The target is a DUF6894 domain-containing protein from Rhizobium: MTDCDHIRFFFNLRHGARYERDARGLLLPDIDAAITAALYRRSRRKQSRRCEITDTSGKILAVVPAIGEPAETSFRTKIL

The starting binder is a nanobody: QVQLVESGGGLVQAGGSLRLSCAASGRSISSYTMAWFRRAPGKEREFVAAIVVRSGATYYTDSVKGRFTISRDHAKNTVSLQMNSLRPEDTAVYYCAAVLLNRRTGELTVSWGQGTRVTVSA

Predicted complex (target, then binder):
Amino acid sequence: MTDCDHIRFFFNLRHGARYERDARGLLLPDIDAAITAALYRRSRRKQSRRCEITDTSGKILAVVPAIGEPAETSFRTKIL
Amino acid sequence: QVQLVESGGGLVQAGGSLRLSCAASGRSISSYTMAWFRRAPGKEREFVAAIVVRSGATYYTDSVKGRFTISRDHAKNTVSLQMNSLRPEDTAVYYCAAVLLNRRTGELTVSWGQGTRVTVSA
Repeated sequence: MTDCDHIRFFFNLRHGARYERDARGLLLPDIDAAITAALYRRSRRKQSRRCEITDTSGKILAVVPAIGEPAETSFRTKIL
Repeated sequence: QVQLVESGGGLVQAGGSLRLSCAASGRSISSYTMAWFRRAPGKEREFVAAIVVRSGATYYTDSVKGRFTISRDHAKNTVSLQMNSLRPEDTAVYYCAAVLLNRRTGELTVSWGQGTRVTVSA
């Protein structure tokens, strides 16, 4: 079961026109794990940059908004 | 829309314990990843812990592993953070966050509570 489910996710950072590609990635069981990893990594690096989580082909699977901005503003923080 | 109210903060001596609670209303938390962040004076908001509500999978920042436990209660639509062996550096305002992925578009939305203050005295 879990052996078949692990996927390599890449955590790319965008700041304006700057794009920092994650060359290594992390092998994780699903997209929820990847989102949580992105949240954790950003706090460890003290970065407020937007993170684009991609698969091996470069397809964007999730976009983690900037966190820690002065107004606590992120895209769609009040949507739902 | 989901609304979040934190409670359980207070003043506690180092080595002590507190249990934070995050009550969600408006929507079930079952589709969310629920998380705790904290902001110490003069610092940026940092990740503390998260739980993928559907699966029960949990994640912690290194500095709290073994001391903090995040849990969910589907019936009460709440998430809790049990904080043991508290240290002065755990002093912060703690925020509950509800994180939802739109799987069609890949866009995340994050809903925040107002925060609850935790002060750990030496």

The site spans a helical surface of the target, including Ile31, Asp32, Ile35, Thr36, Leu39 and Tyr40, and a strand from Leu61 to Val64 that leads into a loop carrying Pro65 and Ile67. The nanobody meets it with both its variable loops (CDRs) and its framework. Numbering is sequential along each chain and follows no antibody scheme. Every structure and binding outcome here is a computer prediction, not a measurement.

## Variant 1: positions 99 and 107

Q: Does p.Val99Gln + p.Glu107Tyr reduce the binder's affinity for the target?

A: Yes, predicted affinity decreases, so the starting binder remains the parent sequence, on which each variant is built until a better one replaces it. In CDR3, Val99 grazes target Ile35 and Leu39, while Glu107 rests against target Arg76. The variant has no reliable pose. A polar glutamine may suit those hydrophobic neighbours poorly, but either mutation could be responsible.

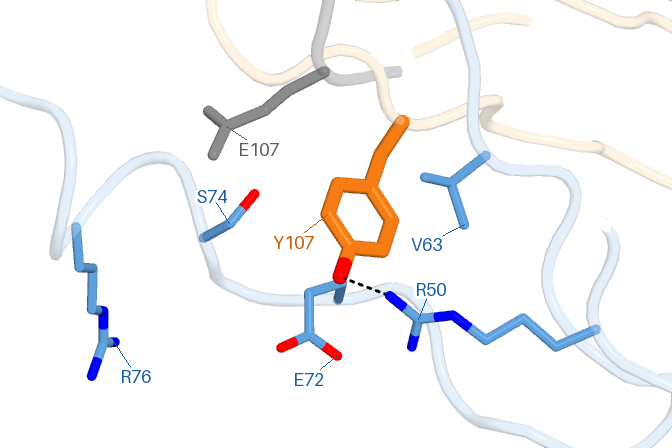
Binder p.Glu107Tyr, old side chain gray and new orange, with target residues including Val63, Glu72 and Arg76 in blue. Only one of the repeated predictions is pictured each time, with dashes for its possible hydrogen bonds; only those that persist from model to model count as bonds in the text.

## Variant 2: position 110

Q: Were the binder to carry p.Val110Pro, how would it fare against the target?

A: Likely far worse than the parent sequence. Val110 in CDR3 only brushes target Pro65, and the proline variant cannot be placed with confidence. So slight a contact hardly explains the drop. Proline restricts the backbone and removes its amide hydrogen, which may distort the loop.

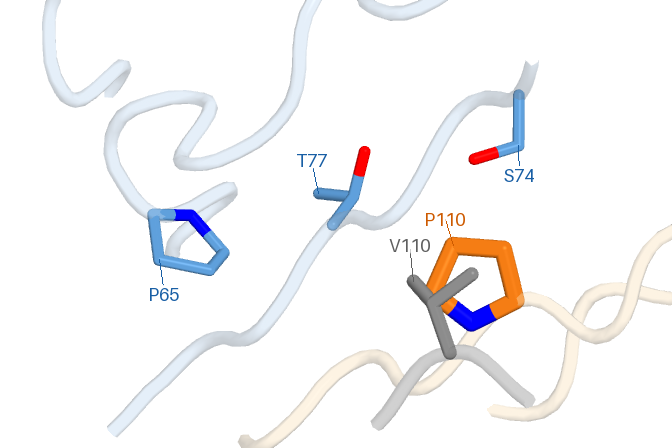
Binder p.Val110Pro with target Pro65, Ser74 and Thr77.

## Variant 3: position 103

Q: Does the p.Arg103Tyr variant lose affinity for the target?

A: Yes, a large loss is predicted. Arg103 in CDR3 forms a salt bridge with target Asp32, whereas tyrosine yields no dependable complex. The mutation both removes a charge and puts a rigid ring in place of a flexible chain, so the missing bridge need not be the whole cause.

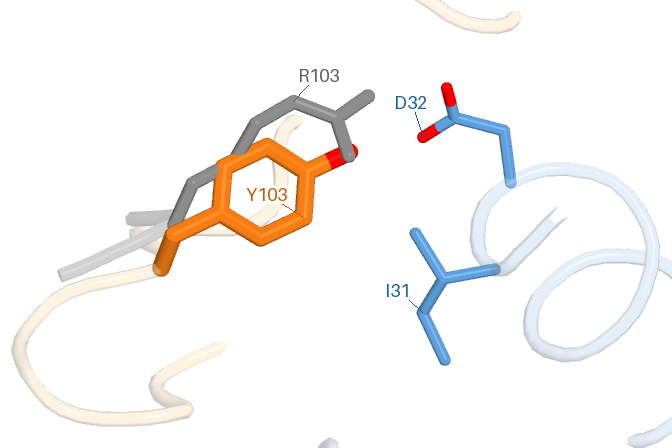
Binder p.Arg103Tyr with target Ile31 and Asp32.

## Variant 4: position 33

Q: How does p.Thr33Ile change affinity for the target?

A: It is predicted to raise it, and this variant becomes the parent sequence. Thr33 in CDR1 hardly reaches target Thr36, but isoleucine settles against target Asp32 and Ile35. It keeps threonine's branched shape while adding nonpolar surface, which plausibly fits the helix better. Elsewhere, binder Gln114 now meets target Phe75, and binder Glu44 approaches the similarly charged target Glu69.

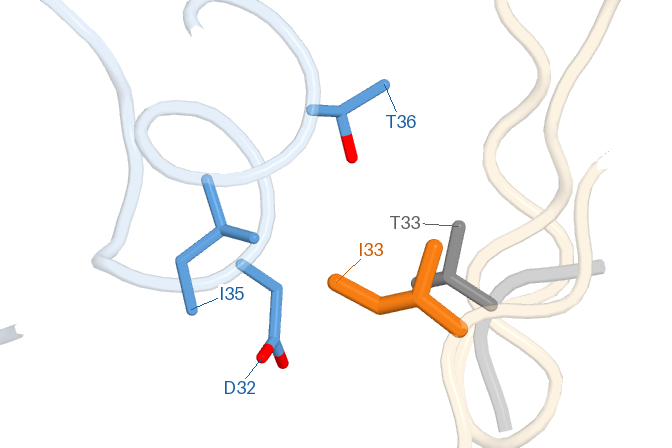
Binder p.Thr33Ile with target Asp32, Ile35 and Thr36.

## Variant 5: positions 59 and 108

Q: For binding to the target, is p.Tyr59Thr + p.Leu108Tyr an upgrade or a downgrade?

A: A steep predicted downgrade. Tyr59 in CDR2 covers target Ala33 and Thr36, and Leu108 in CDR3 sits among target Ile35, Val63, Val64 and Pro65. No trustworthy pose emerges for the variant. Threonine may be too short for the first patch, or tyrosine too bulky for the second.

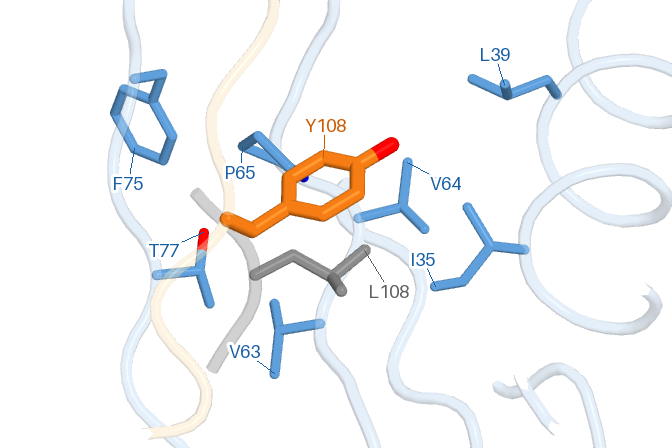
Binder p.Leu108Tyr with target Ile35, Leu39, Val63, Val64 and Pro65.

## Variant 6: position 101

Q: Does p.Leu101Val reduce the binder's affinity for the target?

A: Yes, computed affinity decreases. Leu101 in CDR3 spans the target's helix and strand, touching Ile31, Ile35 and Ala62. Valine keeps only Ile35, the pose shifts, and binder Gln114 leaves target Phe75. Both side chains are hydrophobic, so reach appears to be the difference.

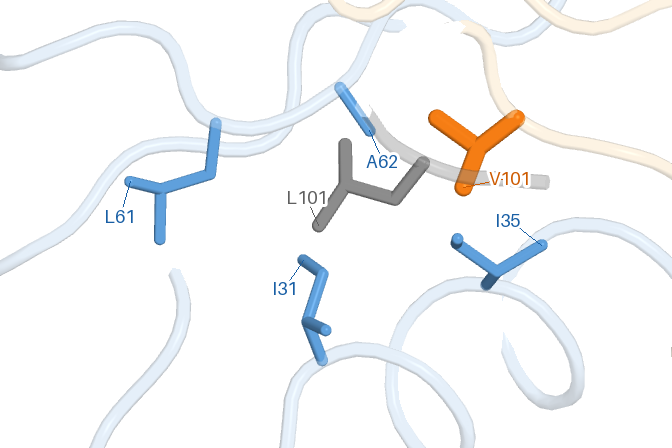
Binder p.Leu101Val with target Ile31, Ile35, Leu61 and Ala62.

## Variant 7: position 52

Q: Were the binder to carry p.Val52Lys, how would it compare with the parent sequence?

A: It would likely fare much worse. Val52 in CDR2 lies against target Asp32. Lysine keeps that contact and adds a salt bridge to target Asp30, but the binder moves and its Leu108 loses target Pro65. The new charge pair apparently cannot repay the cost of accommodating a long side chain.

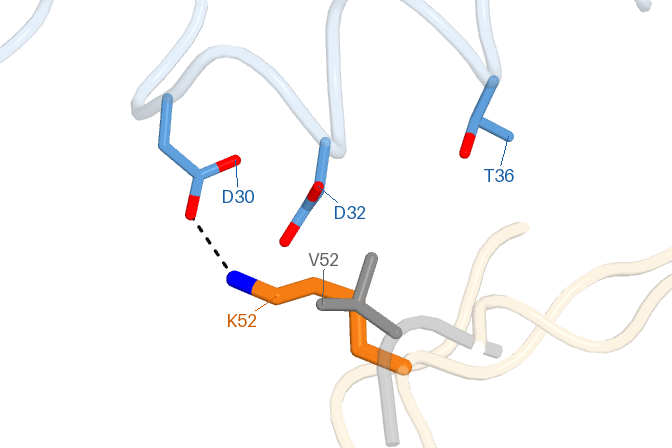
Binder p.Val52Lys with target Asp30, Asp32 and Thr36.

## Variant 8: position 33

Q: Does the p.Ile33Asn variant lose affinity for the target?

A: Yes, modelled affinity falls sharply. Binder Ile33 presses on target Asp32 and Ile35, whereas asparagine only skims target Asp32 and Thr36, in a different pose. Asparagine is similar in size but polar, which supports the idea that this position needs nonpolar packing.

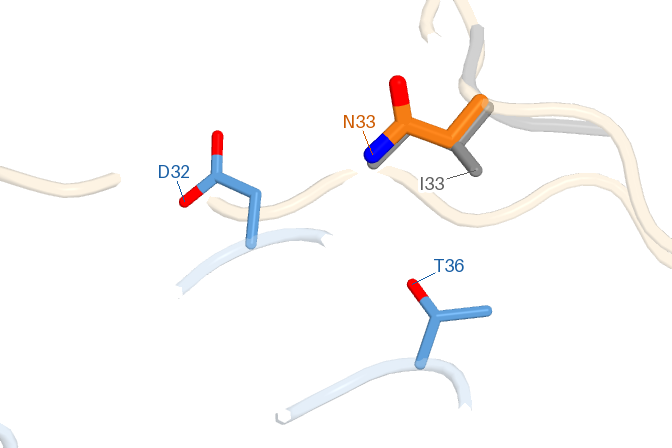
Binder p.Ile33Asn in superposed models, with target Asp32 and Thr36.

## Variant 9: position 50

Q: How does p.Ala50Tyr change affinity for the target?

A: It is expected to lower it greatly. Ala50 in CDR2 makes glancing contact with target Thr36, and tyrosine leaves the binder's placement uncertain. A light contact need not mean spare room: the ring may crowd the target helix or neighbouring binder residues.

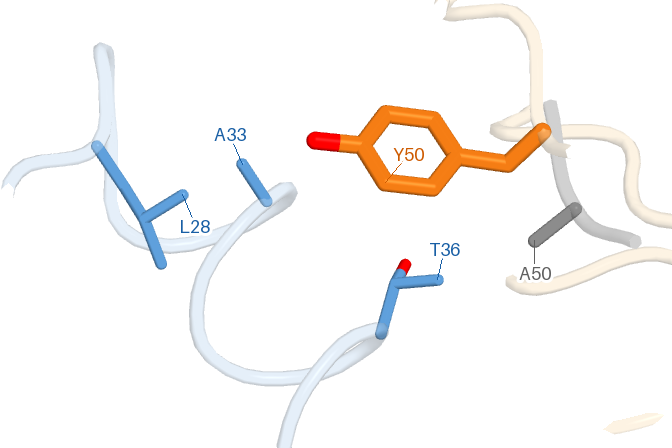
Binder p.Ala50Tyr with target Leu28, Ala33 and Thr36.

## Variant 10: positions 59 and 99

Q: Is p.Tyr59Asp + p.Val99Thr an upgrade or a downgrade for binding?

A: A large computed downgrade. In the parent sequence, Tyr59 lies over target Ala33 and Thr36, and Val99 just reaches target Ile35 and Leu39. The variant gives no reliable structure to compare. Aspartate brings negative charge toward an already acidic region, and threonine puts a hydroxyl near hydrophobic residues; either could hurt.

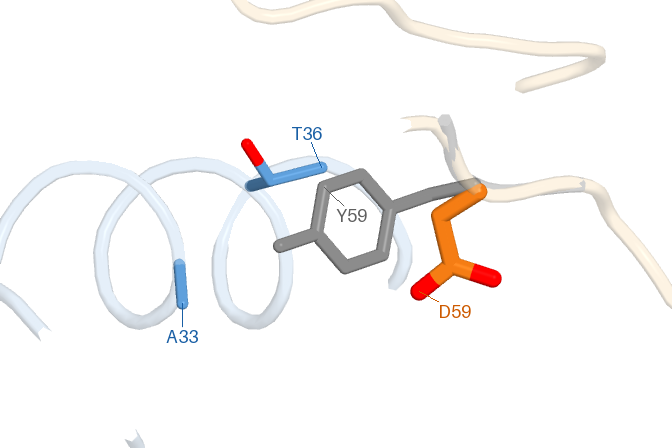
Binder p.Tyr59Asp overlaid on the parent sequence's pose, with target Ala33 and Thr36.

## Variant 11: positions 59 and 103

Q: Does p.Tyr59Gln + p.Arg103Lys reduce the binder's affinity for the target?

A: No, predicted affinity seems steady, and the parent sequence is kept. Binder Gln59 retains target Thr36 but not Ala33. Binder Lys103 has no stable contact in place of the salt bridge to target Asp32, and binder Gln114 loses target Phe75. Unless the mutations offset each other, neither the ring nor the bridge looks essential.

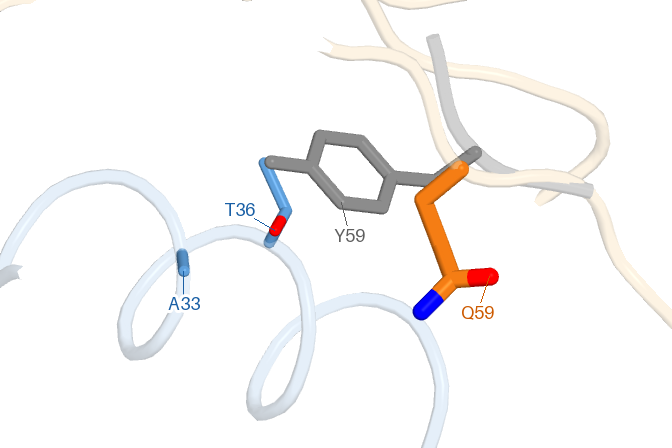
Binder p.Tyr59Gln with target Ala33 and Thr36.

## Variant 12: positions 52 and 108

Q: Were the binder to carry p.Val52Tyr + p.Leu108Pro, how would it fare?

A: Likely far worse than the parent sequence. Binder Val52 adjoins target Asp32, and binder Leu108 occupies the hydrophobic patch between helix and strand. Their replacements cannot be positioned reliably. Tyrosine may overfill its space and proline may bend CDR3, but the two effects cannot be separated here.

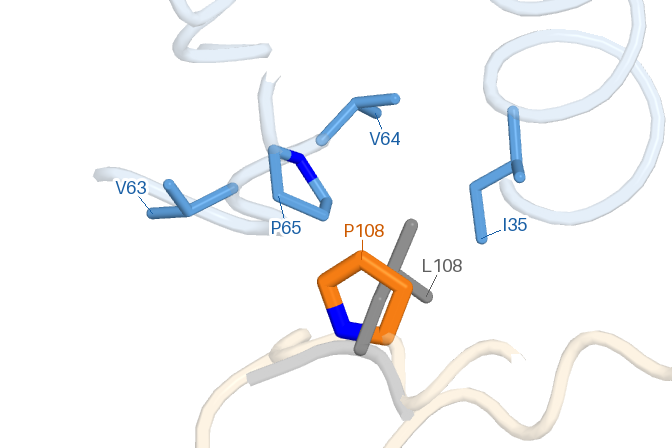
Binder p.Leu108Pro overlaid on the parent sequence's pose, with target Ile35, Val63, Val64 and Pro65.

## Variant 13: position 52

Q: Does the p.Val52Leu variant lose affinity for the target?

A: Yes, predicted affinity is lost. Leucine touches target Asp32 just as valine does, so that contact does not explain the result. The pose shifts, however, as it does with lysine, suggesting that binder position 52 has little room for anything longer than valine.

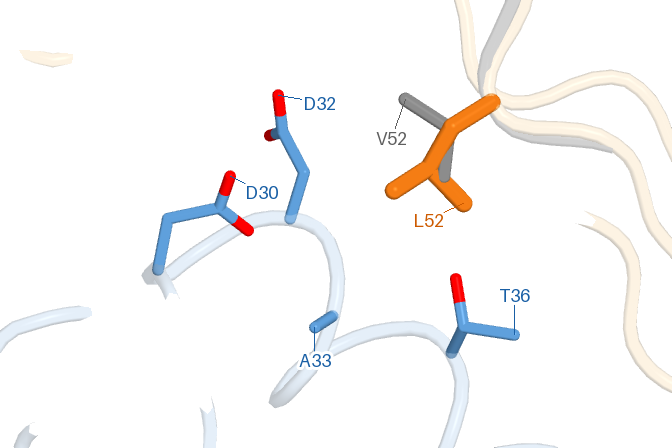
Binder p.Val52Leu in superposed models, with target Asp30, Asp32, Ala33 and Thr36.

## Variant 14: positions 108 and 109

Q: How does p.Leu108Val + p.Thr109Tyr change affinity for the target?

A: It raises modelled affinity, and both mutations enter the parent sequence. Binder Val108 keeps leucine's contacts with target Ile35, Val63, Val64 and Pro65, and adds a hydrogen bond between its backbone and that of Val63. Binder Val110 now rests on target Pro65, though binder Gln114 loses target Phe75. The smaller valine may let CDR3 lie closer to the strand. Neither residue at binder position 109 contacts the target consistently, but an indirect contribution remains possible.

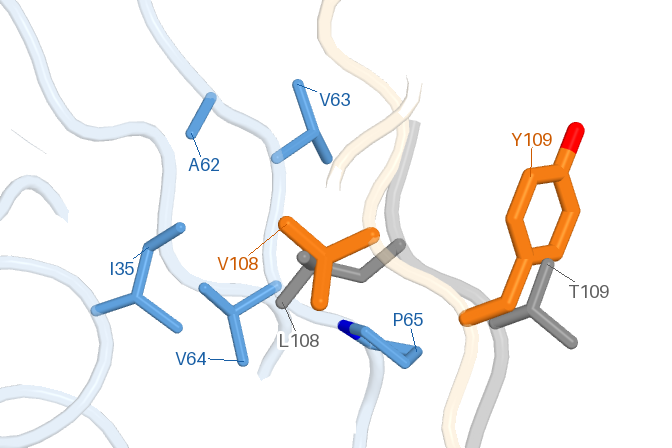
Binder p.Leu108Val + p.Thr109Tyr with target Ile35 and Ala62 through Pro65.

## Variant 15: positions 33 and 103

Q: For binding, is p.Ile33Asp + p.Arg103Met an upgrade or a downgrade?

A: A severe predicted downgrade. Binder Ile33 sits against target Asp32 and Ile35, while binder Arg103 now only grazes target Ile31 and Asp32. The variant finds no convincing pose. Adding a negative charge and removing a positive one beside target Asp32 plausibly causes repulsion, on top of any lost packing.

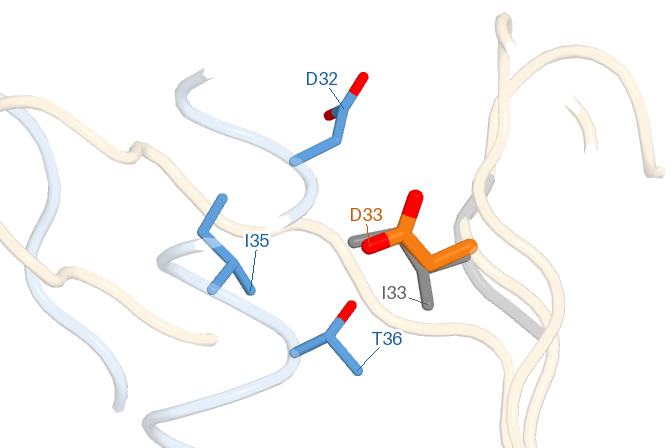
Binder p.Ile33Asp overlaid on the parent sequence's pose, with target Asp32, Ile35 and Thr36.

## Variant 16: position 108

Q: Does p.Val108Pro reduce the binder's affinity for the target?

A: Yes, computed affinity drops steeply. Binder Val108 combines hydrophobic packing with a backbone hydrogen bond to target Val63. The proline complex is too uncertain to read, but a residue with no amide hydrogen and a constrained backbone is probably a poor partner for a strand.

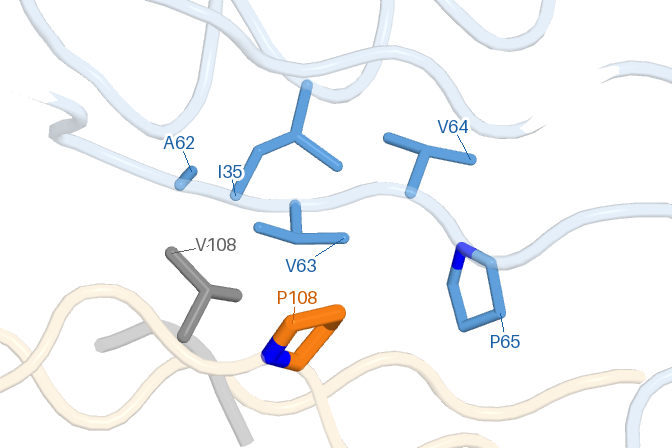
Binder p.Val108Pro with target Ile35 and Ala62 through Pro65.

## Variant 17: position 108

Q: Were the binder to carry p.Val108Leu, how would it fare against the target?

A: Likely worse than the parent sequence. Leucine reaches the same target residues but loses the backbone hydrogen bond to Val63. Binder Val99 also loses target Leu39, although binder Phe47 gains target Thr36. Because binder Tyr109 stays, this comparison isolates position 108 and shows that valine itself is favored.

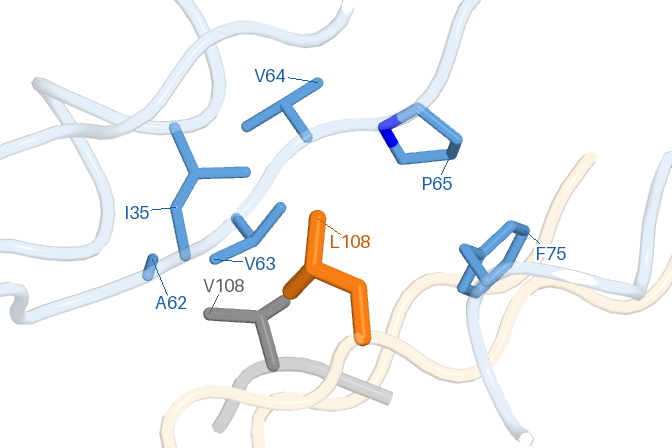
Binder p.Val108Leu with target Ile35, Ala62 through Pro65, and Phe75.

## Variant 18: positions 101 and 108

Q: Does the p.Leu101Val + p.Val108Leu variant lose affinity for the target?

A: Yes, the predicted loss is large. Binder Val101 keeps target Ile35 but gives up Ile31 and Ala62, while binder Leu108 loses both packing and hydrogen bonding with target Val63. The pose shifts, and binder Val99 and Val110 part from target Leu39 and Pro65, respectively. Each mutation is unfavorable alone, and their costs appear to accumulate.

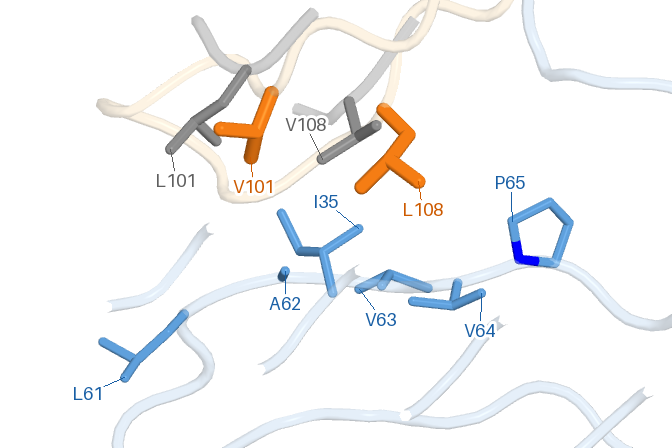
Binder p.Leu101Val + p.Val108Leu in superposed models, with target Ile35 and Leu61 through Pro65.

## The best design and what the target favors

The best design is variant 14, which carries p.Thr33Ile + p.Leu108Val + p.Thr109Tyr relative to the start. It is predicted to bind far better than the starting nanobody, with moderate confidence in the modelled interface.

Its sequence is: QVQLVESGGGLVQAGGSLRLSCAASGRSISSYIMAWFRRAPGKEREFVAAIVVRSGATYYTDSVKGRFTISRDHAKNTVSLQMNSLRPEDTAVYYCAAVLLNRRTGEVYVSWGQGTRVTVSA

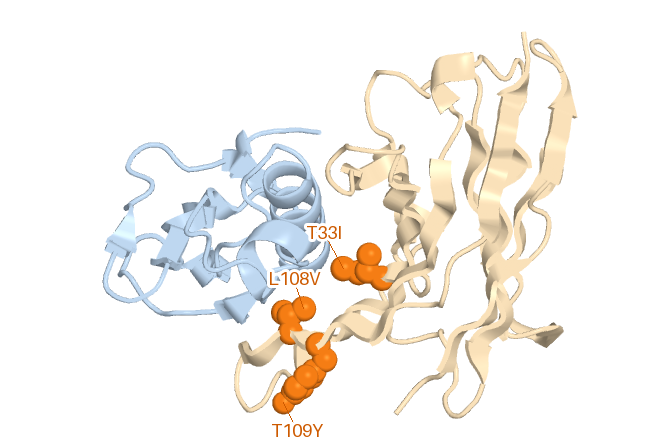
The whole complex, target pale blue and binder pale orange, with binder Ile33, Val108 and Tyr109 as orange spheres.

The predictions favor closely sized nonpolar side chains around target Ile35. That means isoleucine at binder position 33 against the helix, leucine at 101 to reach from helix to strand, and valine at 108, which joins binder Gly106 in backbone pairing with target Val63. Binder Val99 and Val110 extend the packing to target Leu39 and Pro65. Framework Phe37, Phe47, Thr61 and Trp112 together cover target Leu39, Tyr40 and Ile67, though no variant tests them.

In CDR2, the predictions favor keeping Ala50 and Val52 small. Binder positions 59 and 103 allow some latitude, accepting glutamine and lysine together, although tyrosine at 103 fares poorly. The binder changes to avoid are polar or acidic residues at 33, extra bulk at 50, 52 or 108, a shorter side chain at 101, and proline at 108 or 110. On this surface, a snug fit and backbone pairing appear to count for more than an added salt bridge.